The target was protein-(glutamine-N5) methyltransferase from Bifidobacterium.

Target sequence: MTEIVTMKLGPRRKLGWAEDLPEGGTRHLVGWDPKMEGDFEEIWRSGNSWWRLEPGRAVRCDLGIILTPDNVVACVAKINGIIKRDDMRMGFIGKPIHGEYDNWIGKTLERNDSKNPIAYFDERAILPPSKVTKDTEKLNR

Starting minibinder sequence: MKKERESFKLKPLEIKSLESLKEAIKELRKNSKDNELIPEEVIDEIEDVGKEYLKVAGGKIKKITISYNPEKGTIKVVAEK

The predicted pose of the binder on its target:
Amino acid sequence: MTEIVTMKLGPRRKLGWAEDLPEGGTRHLVGWDPKMEGDFEEIWRSGNSWWRLEPGRAVRCDLGIILTPDNVVACVAKINGIIKRDDMRMGFIGKPIHGEYDNWIGKTLERNDSKNPIAYFDERAILPPSKVTKDTEKLNR
Amino acid sequence: MKKERESFKLKPLEIKSLESLKEAIKELRKNSKDNELIPEEVIDEIEDVGKEYLKVAGGKIKKITISYNPEKGTIKVVAEK
Repeated sequence: MTEIVTMKLGPRRKLGWAEDLPEGGTRHLVGWDPKMEGDFEEIWRSGNSWWRLEPGRAVRCDLGIILTPDNVVACVAKINGIIKRDDMRMGFIGKPIHGEYDNWIGKTLERNDSKNPIAYFDERAILPPSKVTKDTEKLNR
Repeated sequence: MKKERESFKLKPLEIKSLESLKEAIKELRKNSKDNELIPEEVIDEIEDVGKEYLKVAGGKIKKITISYNPEKGTIKVVAEK
């Protein structure tokens, strides 16, 4: 049984250093800015890493959802690995998915009111966004 | 040997089953005790993460690849289905 991890971004901010990414390269900015909308690769790079996670839970996840600060789905990625630092933080290795989950992008994902940016869902328990709140264009189809 | 802190000492492990993971870990512990290449607690963690991937995936995974970067202190595990 696999799980879905959701990772909630804070506001866009500049780091004071070049921070390593799980799959190589570095980032200088993290967080969410509306100008990133649709740039799934940048959104994934902003949210895929250095979370405090339990390894046993993290390995169960094969789908990742990056959320804006307002719990709006910004990116969905396939996860196929983890990277663990010795400071108890972890990153996910994976790739943004294009097309397949576009009907989720831009919709609010209902999750608990926890202050923890990380929340997990059983793969079977996630509700399709189109059931509750649909893009008007998609509804007219 | 001592130029060492150099990461060439752990080639990525390619693991296709829980049985082969256990054998790889056994060999890794043996070699690391002789050469002090990888801390024991890192080997323990590699084993734990590898086991969990193999169990949770329910046989959907063809192999996992495990690597360790001693310079950064990171363990990476990638699954191929």

All structures and binding outcomes described here are computational predictions, and none has been measured.

## Candidate 1: K76H and V78I

In the binder's third strand, K76 lay against target I83 and I93, and V78 against I93. Replacing them with histidine and isoleucine was strongly disfavored by the calculation. No reliable binding mode emerged, so neither substitution could be blamed individually, and the starting design remained the parent.

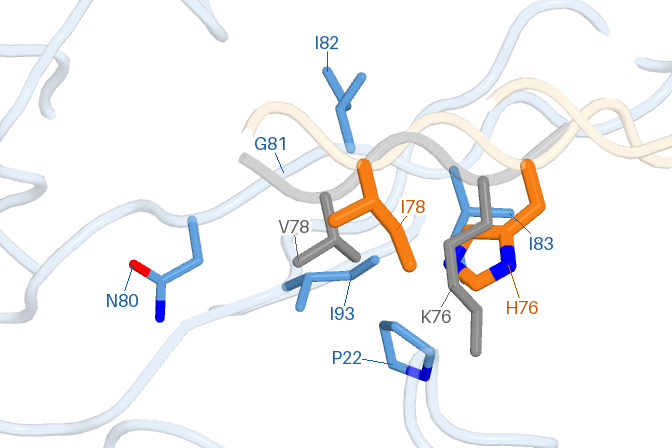
K76H and V78I near target I83 and I93, with old side chains in gray, new ones in orange and target residues in blue. In every panel, a dashed line is a polar contact in that particular model; the text goes by what most predictions agree on, which may be fewer bonds.

## Candidate 2: E52R and K76R

E52, in the binder's second helix, touched target G56 and V59 and formed a salt bridge with R60. Arginine was placed here and at strand residue K76. The modelled interface deteriorated sharply, leaving the binder without a dependable position. R52 would have faced another arginine, so repulsion was a plausible cause.

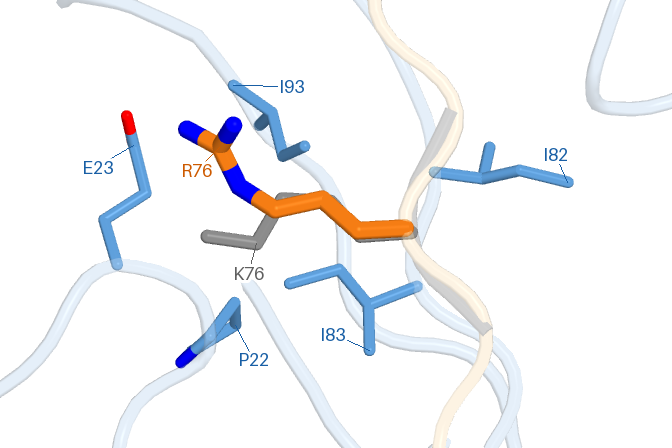
K76R with target P22, I83 and I93.

## Candidate 3: V49G and V77A

Binder helix residue V49 rested on target I82, while strand residue V77 hydrogen-bonded to it, backbone to backbone. The calculation disfavored shrinking both valines and could not place the binder with confidence. Lost hydrophobic bulk may have mattered, as may glycine's tendency to loosen helices.

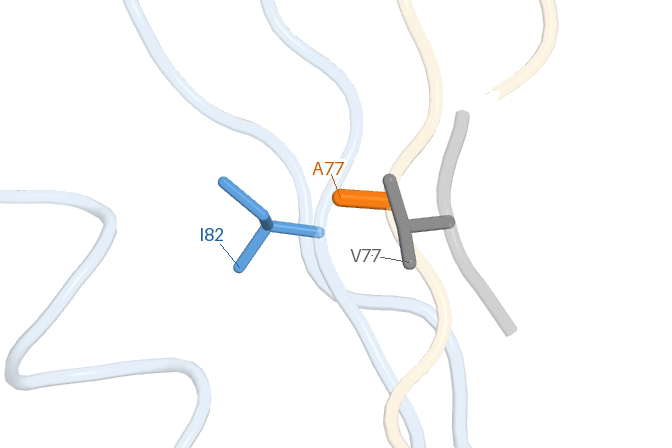
V77A beside target I82.

## Candidate 4: T74I and V78N

These substitutions altered binder T74, which contacted target I83 and R85, and V78, beside target I93. The pair was heavily disfavored. With no trustworthy complex, the reason was uncertain, although polar asparagine would be a poor partner for isoleucine.

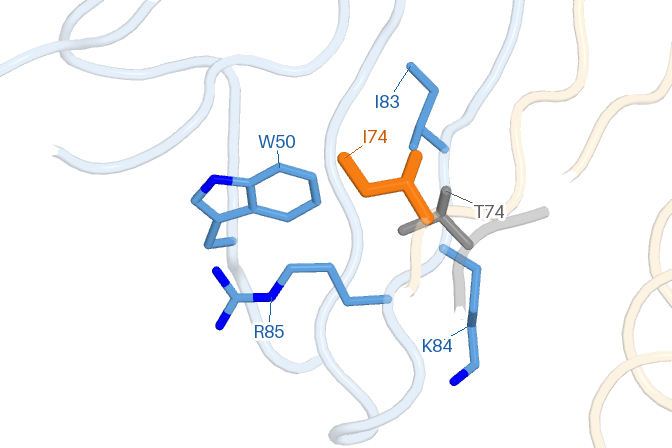
T74I with target W50, I83 and R85.

## Candidate 5: E45R and A79N

Binder helix residue E45 lay against target K84 and formed a salt bridge with it, and strand residue A79 shared a backbone hydrogen bond with target N80. With arginine and asparagine in their places, the modelled interface deteriorated. R45 only grazed target D86, while N79 kept the backbone bond and added contact with N80. Binder K81 also came near target K78. The lost bridge and this meeting of positive charges may have outweighed the added contact.

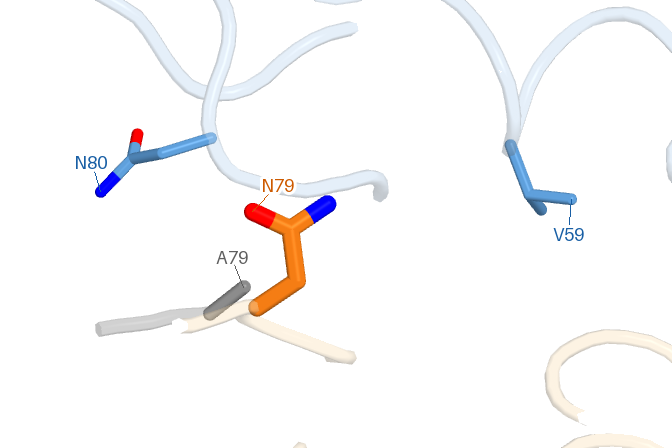
A79N with target V59 and N80.

## Candidate 6: E45K and V49P

Lysine replaced binder E45, the partner of target K84, and proline replaced V49, which met target I82. The calculation strongly disfavored the result and found no convincing docked arrangement. Lysine could have repelled K84, and proline, lacking a backbone hydrogen to donate, could have disrupted the helix.

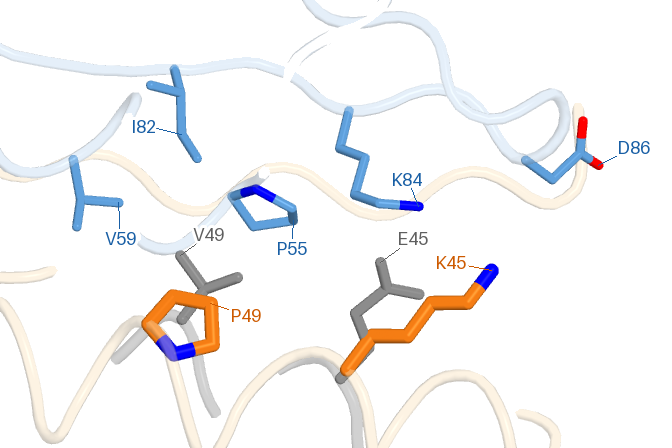
V49P and E45K laid onto the parent's pose, with target P55, I82 and K84.

## Candidate 7: E52D and K72R

Both substitutions preserved charge at a salt bridge: binder E52 paired with target R60, and binder loop residue K72 with target D20. The modelled interface deteriorated greatly, and the binder's placement became uncertain. Side-chain reach or shape may have mattered in addition to charge.

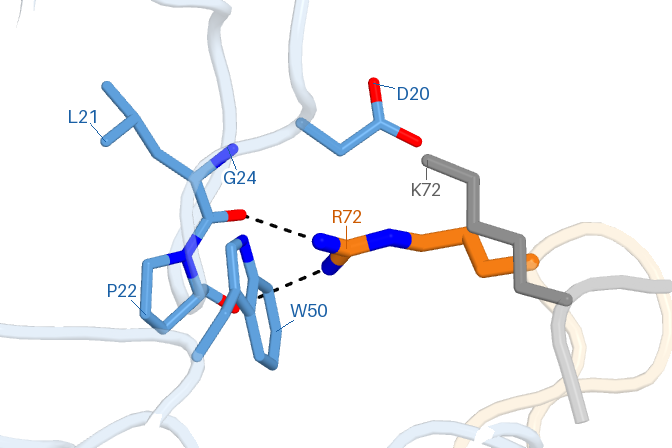
K72R with target D20, P22 and W50.

## Candidate 8: G58K and K81E

Neither G58 nor K81, both in binder loops, had a persistent target contact. Changing them to lysine and glutamate was favored by the calculation. K58 still made no lasting contact, but E81 formed a salt bridge with target K78. This attraction was the likeliest explanation, though the substitutions were not tried separately. The candidate became the parent.

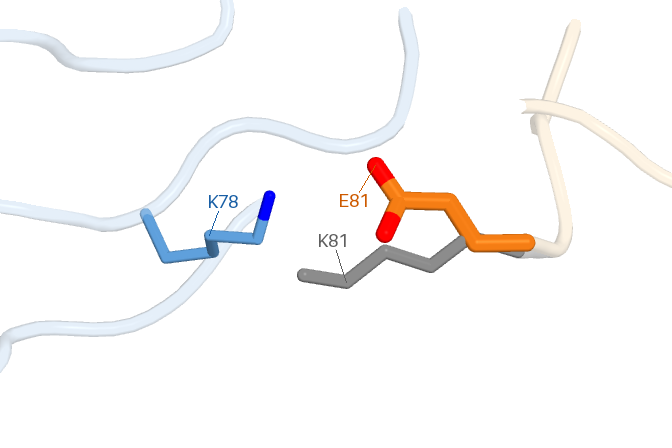
K81E beside target K78.

## Candidate 9: Y53F and K76E

Binder helix residue Y53 lay against target V59 and I82, and K76 against target I83 and I93. Removing the tyrosine hydroxyl while reversing the lysine's charge was disfavored. F53 and E76 touched the same residues as their predecessors, so the contacts did not explain the decline. The parent was retained.

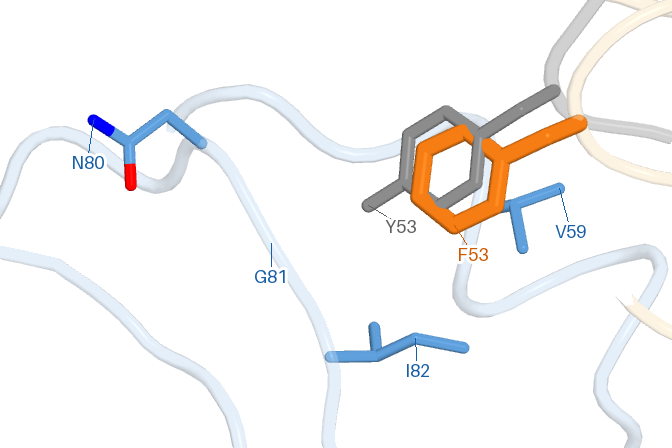
Y53F with target V59, G81 and I82.

## Candidate 10: E45F and V56A

Two binder helix residues changed: E45, bridged to target K84, and V56, which touched target R60. The modelled interface improved. F45 settled against target P55 and K84, and binder V49 gained contact with V59. A56 had no stable contact, and binder E52 and Y53 lost touch with target G56 and I82, respectively. An aromatic ring against proline and lysine's hydrocarbon chain probably more than compensated for the salt bridge, although A56 may have contributed. Both substitutions were carried forward.

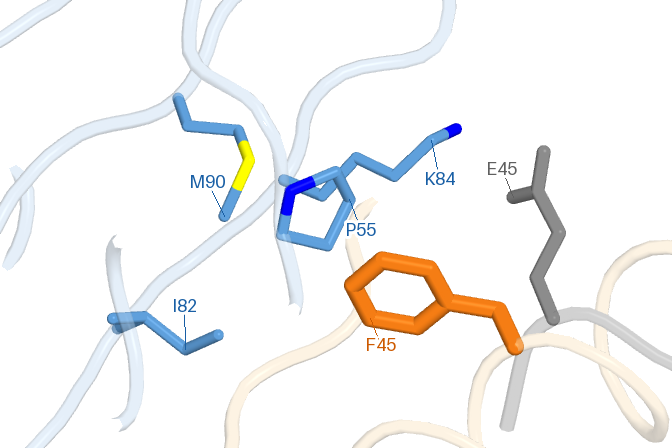
E45F with target P55, K84 and M90.

## Candidate 11: K76D and V78F

Aspartate and phenylalanine replaced binder K76, beside target I83 and I93, and V78, beside I93. This combination was strongly disfavored and yielded no credible complex. It was unclear whether the short, charged aspartate or the bulky ring suited the isoleucine surface less.

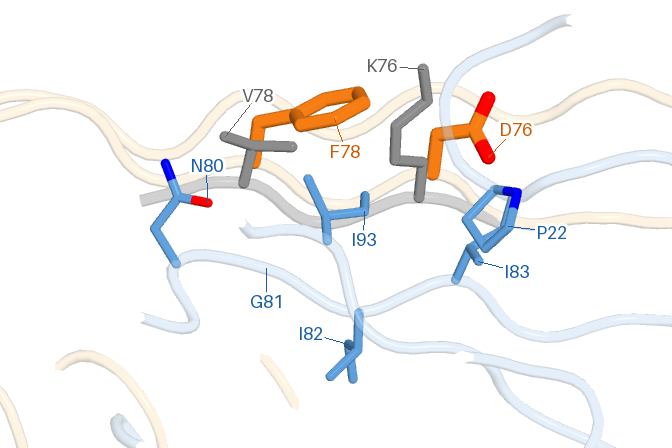
K76D and V78F laid onto the parent's pose, with target I83 and I93.

## Candidate 12: I75E and A79Q

Binder I75 and A79 made backbone hydrogen bonds with target K84 and N80, respectively. With glutamate and glutamine there, the modelled interface deteriorated markedly. Yet both bonds survived, E75 gained contact and a salt bridge with K84, Q79 leaned on N80, and binder F45 reached target M90. These gains did not account for the outcome. Possibly I75 supported the binder's own fold in a way that a charged residue could not.

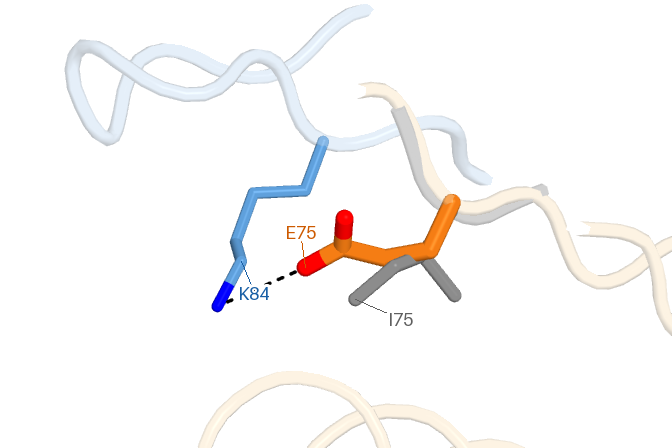
I75E beside target K84.

## Candidate 13: F45Q and T74V

Glutamine replaced binder F45, which rested on target P55 and K84, and valine replaced T74, next to target I83 and R85. The calculation disfavored this pair by a wide margin. V74 kept both neighbors, whereas Q45 made only a hydrogen bond to K84. Binder V49 lost target V59, E52 its bridge to R60, and K76 its contact with I83. Removing the ring may have unseated the helix, though the threonine hydroxyl could also have mattered.

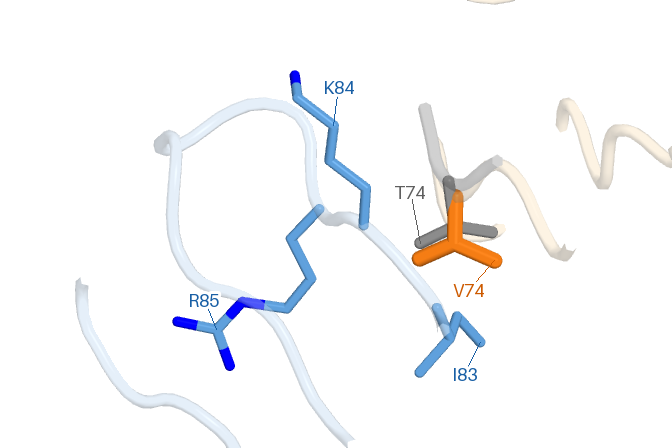
T74V with target I83, K84 and R85.

## Candidate 14: V49T and K76I

Binder V49, touching target V59 and I82, became threonine, and K76, touching I83 and I93, became isoleucine. The modelled interface deteriorated. T49 retained only I82, and I76 only I83. Threonine's polarity and isoleucine's shorter reach probably left the hydrophobic surface less well covered.

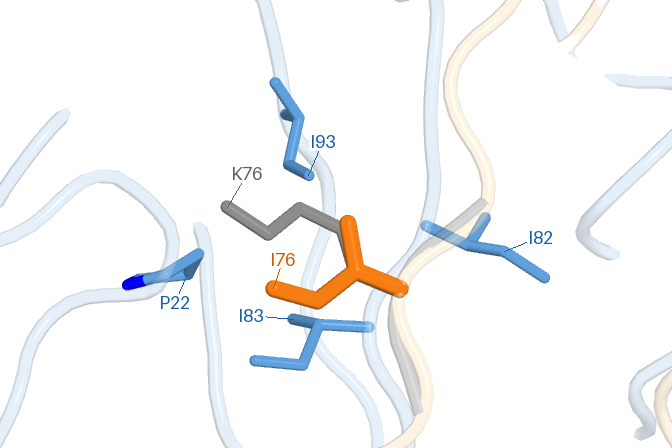
K76I with target I82, I83 and I93.

## Candidate 15: A57G and I64L

A57 in the binder's second helix and I64 in its second strand had no regular contact with the target. Glycine and leucine at these positions were favored by the calculation. Neither made a sustained contact, but binder A56 now met target R60. A small adjustment within the binder may have been responsible. This candidate became the parent.

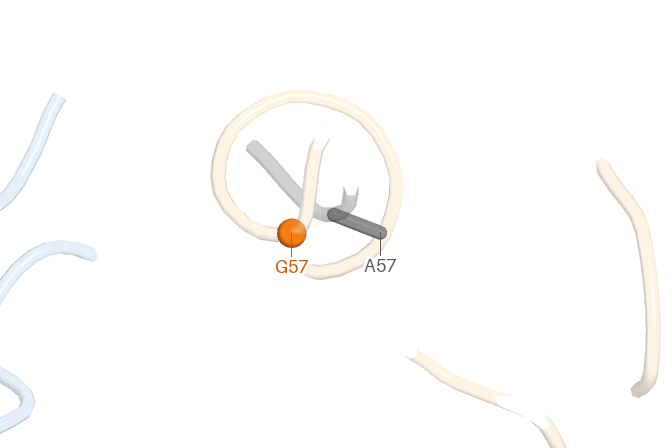
A57G, with no target residue close enough to be drawn.

## Candidate 16: A56L and A79L

Leucine replaced both binder A56, against target R60, and A79, backbone-bonded to target N80. The calculation disfavored the enlargement. L56 still met R60, L79 kept its bond and added contact with N80, and binder V78 regained contact with target I93. However, binder Y53 lost a hydrogen bond to the backbone of target G81, suggesting that the extra bulk had shifted the fit. The parent was kept.

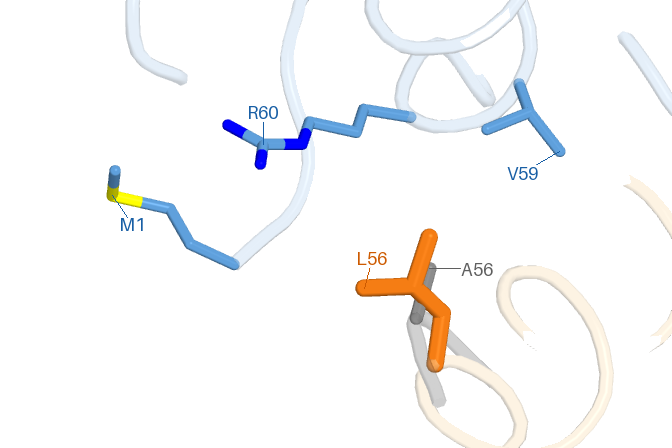
A56L with target M1, V59 and R60.

## The resulting design

Candidate 15 was the best design, carrying E45F, V56A, A57G, G58K, I64L and K81E. Its interface was confidently modelled and was strongly favored over the starting one.

Final sequence: MKKERESFKLKPLEIKSLESLKEAIKELRKNSKDNELIPEEVIDFIEDVGKEYLKAGKGKIKKLTISYNPEKGTIKVVAEE

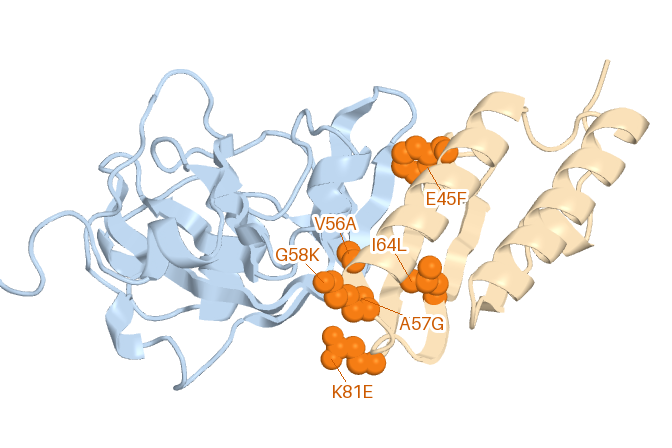
The final complex, with the target in pale blue, the binder in pale orange and side chains that differ from the start as orange spheres.

The predictions favored a binder strand paired with the target's, through backbone hydrogen bonds from G73, I75, V77 and A79 to target D86, K84, I82 and N80, respectively. Along it, they favored T74 against target I83 and R85, a long lysine at 76 across I83 and I93, hydrophobic I75, valines at 77 and 78, and a small alanine at 79.

On the binder helix, the preferred side chains were aromatic F45 against target P55 and K84, hydrophobic V49 against I82, Y53 touching V59 and hydrogen-bonding to G81, and small A56 beside R60. Binder K72 suited target D20, and glutamates were preferred at 52 and 81, although their salt bridges to R60 and K78 did not persist in the final model.

Because substitutions came in pairs, these individual preferences remained inferences. The predictions argued against positive residues at 45 or 52, glycine, proline or threonine at 49, larger residues at 79, and disturbing the strand from 74 to 78, even where doing so added contacts.